Reading an interface one change at a time: a minibinder against YusO

The starting design is a minibinder, a small helical protein of 72 residues. Its target is the putative HTH-type transcriptional regulator YusO from Acidobacteriota, and the sequence used may be one domain of it. Regulators with a helix-turn-helix fold typically bind DNA. Every structure and every ranking below was computed with a model, and nothing was measured at the bench.

Target sequence: MDNSPVNDVSCGSHPCPVSAALIEAARTLEMRLEQALTPLQLSLAKFGVLRCLVHEERPLPLSAIAQRQKCVRSNMTQLTDRLEADGLVRRVDDPEDRRAVLAEPTPAGKVAFERAVEVLRAEEERFLMGLSADERGVMTDLVRRFVACEAHVAT

Starting design: SGEEFKKILKDYLEQLEGIFVYHKNRLKNFLKEKPSEEELEKFMKKIEKQVIEDLEKAYAKFLEKVEEAKKQ

Folding the sequences together gives this model.
Amino acid sequence: MDNSPVNDVSCGSHPCPVSAALIEAARTLEMRLEQALTPLQLSLAKFGVLRCLVHEERPLPLSAIAQRQKCVRSNMTQLTDRLEADGLVRRVDDPEDRRAVLAEPTPAGKVAFERAVEVLRAEEERFLMGLSADERGVMTDLVRRFVACEAHVAT
Amino acid sequence: SGEEFKKILKDYLEQLEGIFVYHKNRLKNFLKEKPSEEELEKFMKKIEKQVIEDLEKAYAKFLEKVEEAKKQ
Repeated sequence: MDNSPVNDVSCGSHPCPVSAALIEAARTLEMRLEQALTPLQLSLAKFGVLRCLVHEERPLPLSAIAQRQKCVRSNMTQLTDRLEADGLVRRVDDPEDRRAVLAEPTPAGKVAFERAVEVLRAEEERFLMGLSADERGVMTDLVRRFVACEAHVAT
Repeated sequence: SGEEFKKILKDYLEQLEGIFVYHKNRLKNFLKEKPSEEELEKFMKKIEKQVIEDLEKAYAKFLEKVEEAKKQ
């Protein structure tokens, strides 16, 4: 089963090496960002929830958070439980629907979010340190064209 | 205005609470991992530094908002 096109990229009759490089870069960056958050006792998943709640500036139902994070609702309930146990998020009642449960960040959750942003930004800079500003700009443009081509083909 | 200053102060005090609760919970969670004396000492030095940094940033942000409010 490990004979997927991803593992054998080349041009012509073979998979393109650009695709393999993009996948490897994405996975490597994700791994490094996860590792950078570990001393803060956070994950990228927890950070994503905190970011969503902090930017919204109002309590959100768990379903809305799950939709924005593109994850299944059962995973969101478990993730929210862990964030609540950490003191970073709290559940509140919906005044318009007593059956709905909303979530919002605590003051500690806002601090955790701000610290995480600092740590992630520093790790991203270390990841890109070997590239000039011009090279980063070229890479960004190329990746965005790749994503746009994917969207066109998929439709 | 007095309402604007009251909100700035309230936000600052909430941020201070958040800083202390956040780092307290980090220490609590770290202790559950049953660290060695050396690991605990290293973690405590890191926490101390980060608390000071967080408090300094919170205060600087508070002063900045007070100065902005006084310009109006």

Two helices of the binder face the target. In helix 1, I19, V21 and Y22 lie against a nonpolar patch formed by the target's A108, V111 and A112. Further along, the side chain of N25 hydrogen-bonds to the backbone of the target's D86, and the backbone of R26 hydrogen-bonds to the target's Q41. In helix 2, E53 and D54 form salt bridges with the target's R115, and Q50 rests against that same arginine. K57 pairs with the target's E118, although it also sits near R115, which carries the same charge. The site is therefore greasy at one end and charged at the other. Each candidate below is compared with the best design so far, which at first is the starting design.

The first candidate carries one change, K to F at position 61, in helix 2. K61 makes only slight contact with the target's E114. The candidate ranks about level, so the starting design stays in place. F61 finds no lasting contact on the target, which suggests that this position lies at the edge of the interface, where side chain chemistry counts for little.

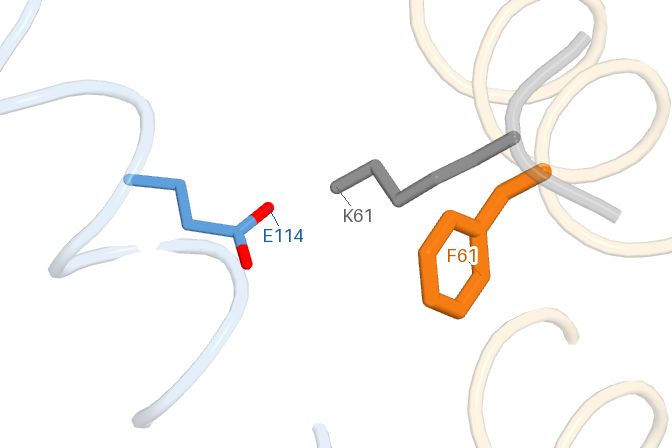
K61F in close-up, with the old side chain in gray, the new one in orange and the target's E114 in blue. Only one of the repeated predictions is pictured each time, with dashes for its possible hydrogen bonds; the text goes by what most predictions agree on, which may be fewer bonds.

The next candidate has four changes: G to F at position 18, I to M at 19, F to T at 30 and D to Q at 54. G18 brushes the target's P107, A108 and V111, I19 lies against V111, F30 grazes Q41, and D54 holds its salt bridge with R115. The candidate ranks lower and is set aside. The model gives no placement it trusts, so there are no new contacts to read, and the result can't be assigned to any one of the four.

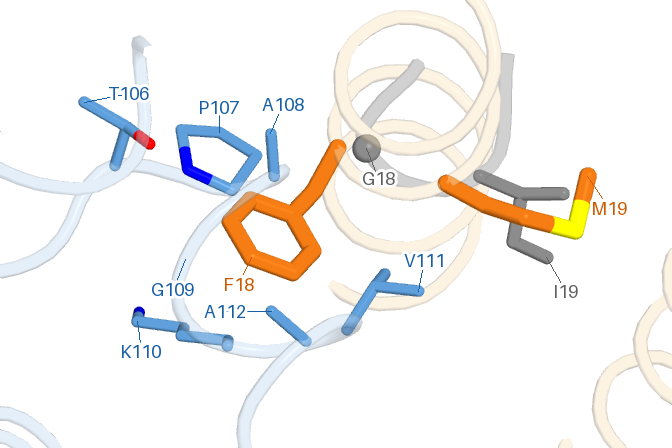
G18F and I19M laid onto the earlier design's pose, near the target's P107, A108 and V111.

Now a single change, Y to D at position 22. Y22 sits in the middle of helix 1's contact surface, against the target's A108, V111 and A112. This candidate ranks lower, and the best design so far is unchanged. Its predicted placement is again not reliable. A likely reason is that a negative charge is poorly suited to a nonpolar patch.

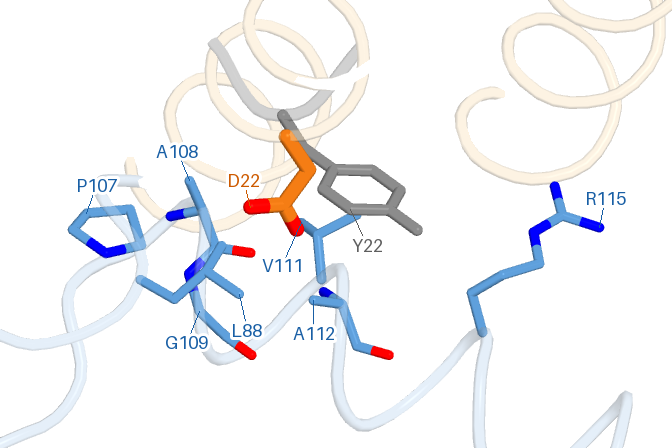
Y22D laid onto the earlier design's pose, near the target's A108, V111 and A112.

The same position changes again, this time Y to F at position 22. The residue being replaced is the same Y22, with the same three neighbors on the target. The candidate ranks far higher and becomes the best design so far. F22 keeps A108, V111 and A112 and also reaches the target's L40 and R115. The two side chains differ only by a hydroxyl group, so the gain probably reflects a better match between a fully nonpolar ring and a mostly nonpolar pocket.

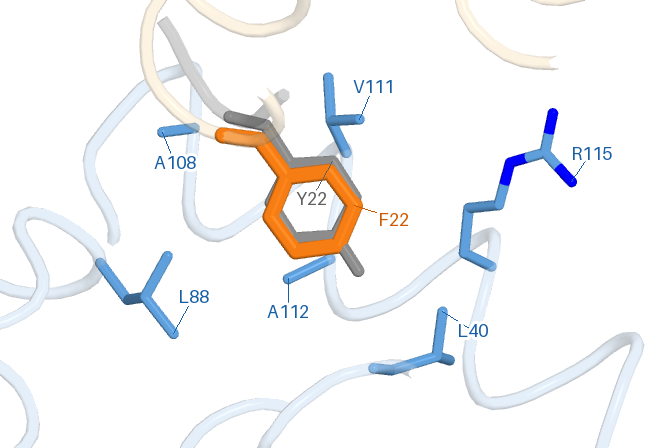
Y22F in close-up, with the target's L40, A108, V111, A112 and R115.

With F22 in place, the next change is N to Y at position 25, one helical turn along. N25 uses its side chain to hydrogen-bond to the backbone of the target's D86. The candidate ranks higher and is carried forward. Y25 lies against the target's Q41 and D86, and hydrogen-bonds to D86 and to the backbone of Q41. The backbone hydrogen bond from the binder's R26 to Q41 disappears. The larger side chain, which combines an aromatic ring with a polar group, plausibly more than makes up for that loss.

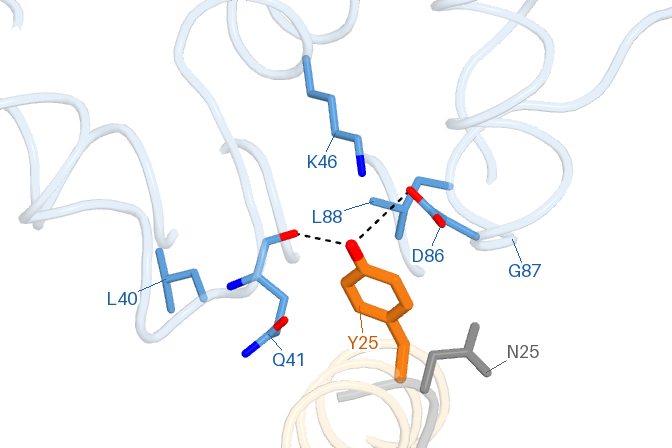
N25Y in close-up, with the target's Q41 and D86 among the residues drawn.

In helix 2, K to R at position 57 comes next. K57 forms a salt bridge with the target's E118. The candidate ranks about level, and the best design so far stays as it was. R57 keeps the salt bridge and again sits near the target's R115, a like charge. One positive side chain has replaced another, which probably explains why so little changes.

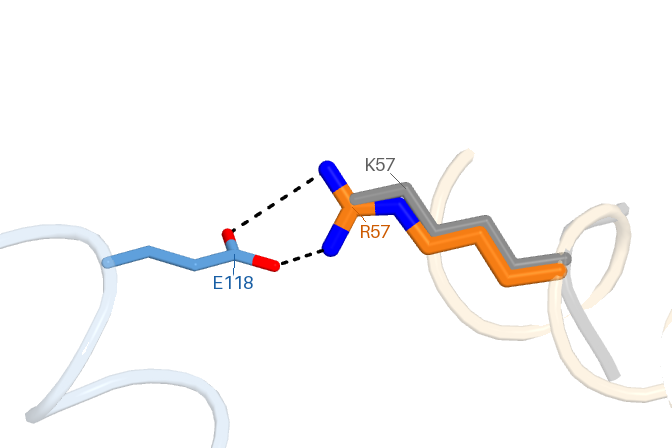
K57R in close-up, with the target's E118.

Four changes follow together: R to Y at position 26, N to M at 29, F to L at 43 and E to Q at 53. In the best design so far, the side chain of R26 hydrogen-bonds to the backbone of the target's P39 and lies along L40 and Q41. N29 rests on Q41, F43 grazes P39, and E53 pairs with R115. The candidate ranks far lower and is dropped. No trustworthy placement comes out of the model. The loss of charge at positions 26 and 53 may contribute, but the four effects can't be separated.

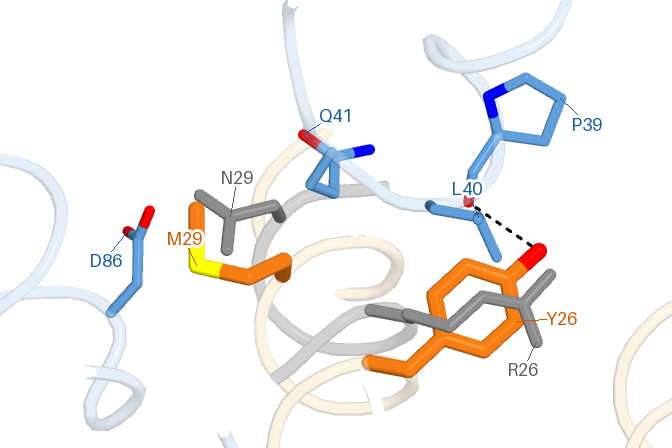
R26Y and N29M in close-up, with the target's P39, L40 and Q41 among the residues drawn.

Another group of four: V to L at position 21, F to M at 30, F to Y at 43 and Q to V at 50. V21 lies against the target's A108, F30 and F43 lightly touch Q41 and P39, and Q50 rests on R115 while its backbone hydrogen-bonds to that residue. This one also ranks far lower, leaving the best design so far in place. L21 and V50 keep only slight contact, M30 and Y43 have none that lasts, and the salt bridge from the binder's E53 to R115 is gone. Weaker contact around R115 is a plausible cause, though no single change can be blamed.

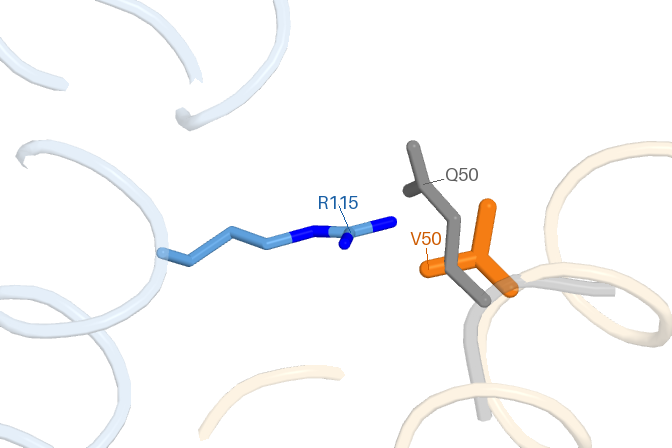
Q50V in close-up, with the target's R115.

The next candidate has D to F at position 54 and nothing else. D54 forms a salt bridge with the target's R115. It ranks far lower, and D54 is retained. F54 turns to the target's V111, while I19 loses its contact with V111, Q50 no longer rests on R115, and E53 loses its salt bridge there. The likely lesson is that a nonpolar ring can't replace a negative charge beside an arginine.

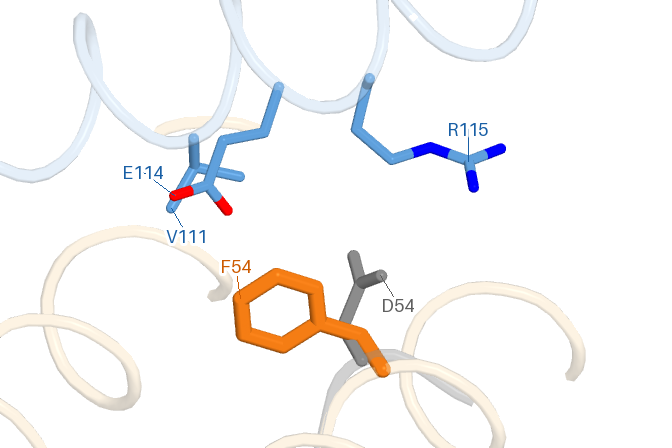
D54F in close-up, with the target's V111, E114 and R115.

Position 54 changes once more, D to Q, again by itself. The residue replaced is the same D54, paired with the target's R115. The candidate ranks far lower, so the best design so far still stands. The predicted placement is not dependable. Glutamine is polar but uncharged, so it seems that polarity alone doesn't satisfy this position.

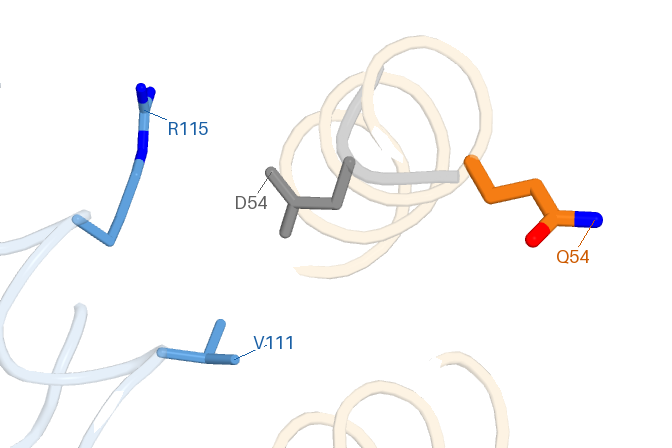
D54Q in close-up, with the target's V111 and R115.

Back in helix 1, the change is I to F at position 19. I19 rests against the target's V111. The candidate ranks lower and is not kept. F19 still lies against V111, but on helix 2 the backbone hydrogen bond from Q50 to R115 and the salt bridge from E53 to R115 are both lost. The bulkier ring may disturb how the two helices share the site.

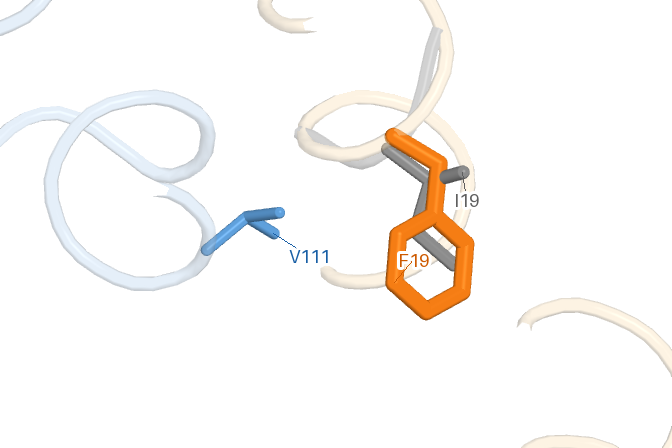
I19F in close-up, with the target's V111.

Four changes arrive at once: F to D at position 22, Y to R at 25, R to P at 26 and E to K at 53. F22 fills the nonpolar patch, Y25 is engaged with the target's Q41 and D86, R26 holds P39, L40 and Q41, and E53 pairs with R115. The candidate ranks far lower and goes no further. It has no placement worth reading. Among the possible causes, K53 would put a positive charge where the binder had a negative one facing R115, but the group can't be untangled.

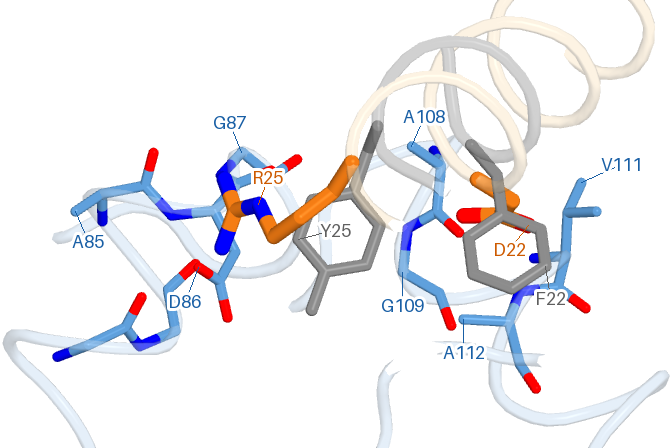
F22D and Y25R laid onto the earlier design's pose, with the target's D86, A108, V111 and A112 among the residues drawn.

The following candidate combines V to A at position 21, F to W at 22, Q to F at 50 and D to I at 54. V21 touches the target's A108, F22 spans L40 through R115, and both Q50 and D54 engage R115. It ranks far lower, and the best design so far is unchanged. W22 keeps every contact F22 had, and F50 still rests on R115. However, A21 only grazes A108, I54 has no lasting contact, and Y25 loses its hold on Q41. The missing charge at position 54 is a reasonable suspect, since D54 has already proved sensitive by itself.

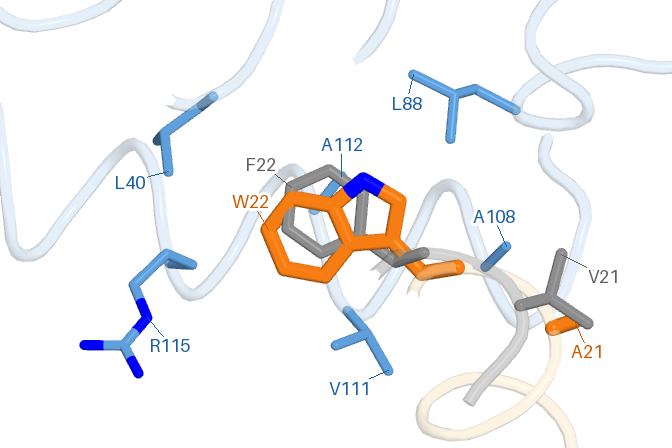
F22W and V21A in close-up, with the target's L40, A108, V111, A112 and R115 among the residues drawn.

Next come N to Q at position 29, E to Q at 33, Q to D at 50 and K to R at 57. N29 rests on the target's Q41, E33 only grazes it, Q50 lies on R115 with a backbone hydrogen bond to it, and K57 pairs with E118. This candidate ranks higher, and all four changes are carried forward. Q29 still rests on Q41, and Q33 now hydrogen-bonds to it. D50 keeps the earlier contacts and adds a salt bridge with R115, while R57 keeps E118. The added negative charge near R115 is an attractive explanation. Even so, only K57R had been seen alone, where it ranked about level, so credit among the other three stays open.

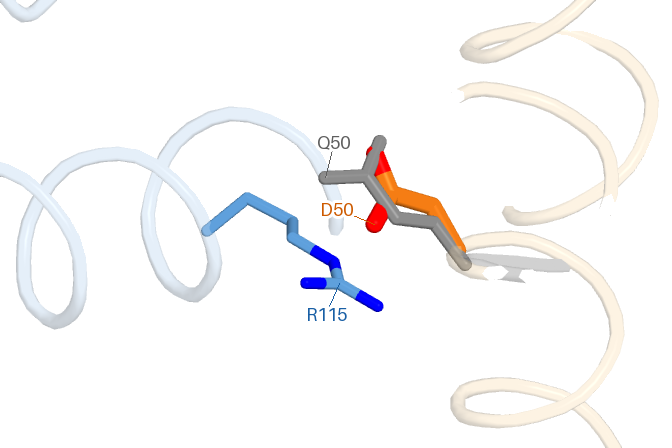
Q50D in close-up, with the target's R115.

Position 54 returns in this new setting, D to F alone. D54 now shares the target's R115 with both D50 and E53. The candidate ranks lower and is not adopted. F54 lies against V111 and R115, yet F22 loses its contact with R115, Q33 its hydrogen bond to Q41, and D50 its backbone hydrogen bond. Even with another acid nearby, the charge at position 54 still appears to matter.

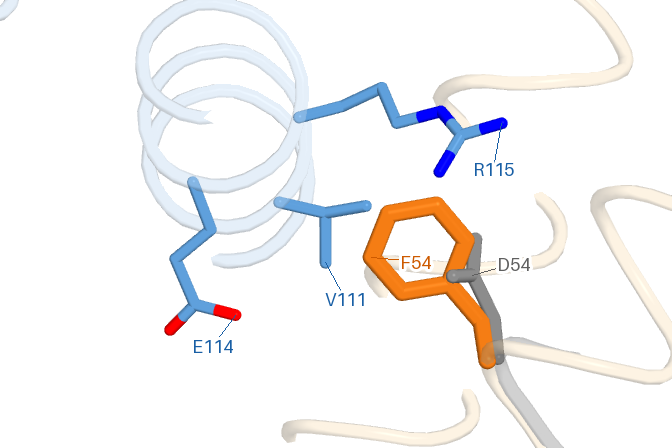
D54F in close-up, now in the newer design, with the target's V111, E114 and R115.

The next single change is R to M at position 26. R26 hydrogen-bonds through its side chain to the backbone of the target's P39 and lies along L40 and Q41. The candidate ranks far lower, so R26 remains. M26 touches only L40, and contacts made by I19, F22 and Y25 also fall away. Methionine has length but no charged, hydrogen-bonding group, which probably accounts for the loss.

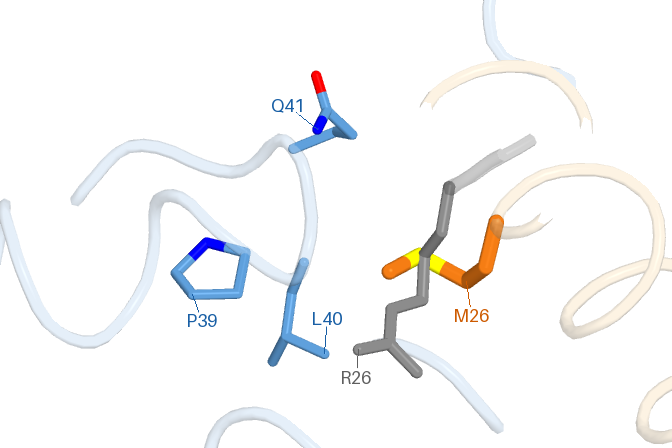
R26M in close-up, with the target's P39, L40 and Q41.

Then comes F to K at position 30, where F30 just grazes the target's Q41. The ranking is about level, and F30 stays. K30 grazes Q41 in the same way, so a residue with so little contact seems free to vary.

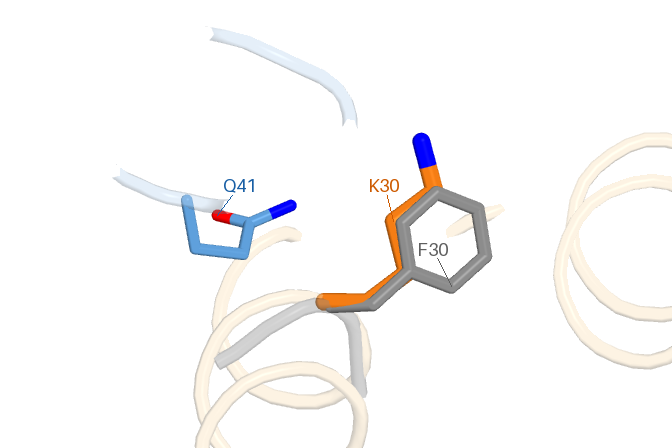
F30K in close-up, with the target's Q41.

Another four-part candidate has F to Q at position 22, F to L at 43, E to L at 53 and D to P at 54. F22 covers the nonpolar patch, F43 lies against the target's P39, and E53 and D54 both pair with R115. It ranks far lower, and the best design so far holds its place. No reliable placement is available. Removing two negative charges that face R115 likely hurts, but the shares of the four changes are unknown.

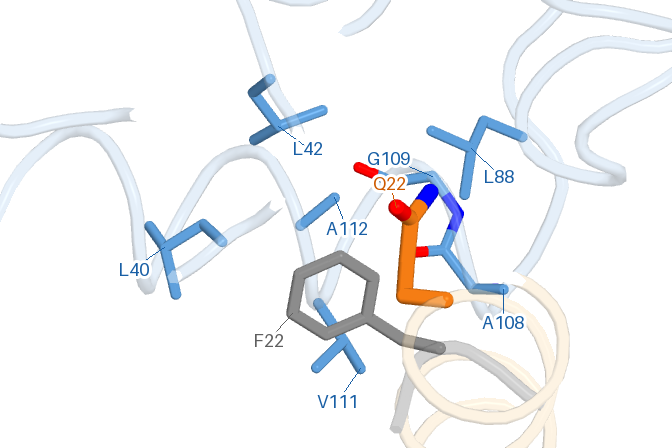
F22Q laid onto the earlier design's pose, with the target's L40, A108, V111 and A112 among the residues drawn.

The overall best is therefore the design that carries F22, Y25, Q29, Q33, D50 and R57, and it ranks far higher than the starting design.

Final design: SGEEFKKILKDYLEQLEGIFVFHKYRLKQFLKQKPSEEELEKFMKKIEKDVIEDLERAYAKFLEKVEEAKKQ

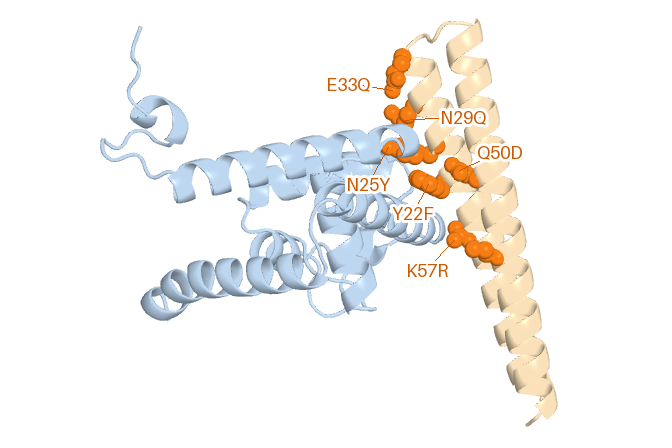
The whole final complex, with the target in pale blue, the binder in pale orange, and the side chains that differ from the start as orange spheres.

What does this target want from a binder? The predictions favor a nonpolar center on helix 1. Position 22 does best with phenylalanine, set against the target's L40, A108, V111 and A112; the tyrosine hydroxyl is a cost there, and a negative charge is a poor fit. Isoleucine at position 19 is favored over the bulkier phenylalanine. Valine at 21 looks suitable, but its replacements were only seen in groups.

Beside that center, the predictions favor tyrosine at position 25, where a ring and a polar group meet the target's Q41 and D86, and arginine at 26, which reaches the backbone of P39. Methionine is a poor substitute at 26.

On helix 2, the target's R115 calls for negative charge. Aspartate at position 54 has the clearest support, since neither phenylalanine nor glutamine replaces it well. Glutamate at 53 and aspartate at 50 fit the same pattern, with less certainty because their changes came in company. At position 57, lysine and arginine serve about equally well opposite E118. Positions 30 and 61 tolerate the single changes seen there. The main things to avoid are charge in the nonpolar center and the loss of acids facing R115.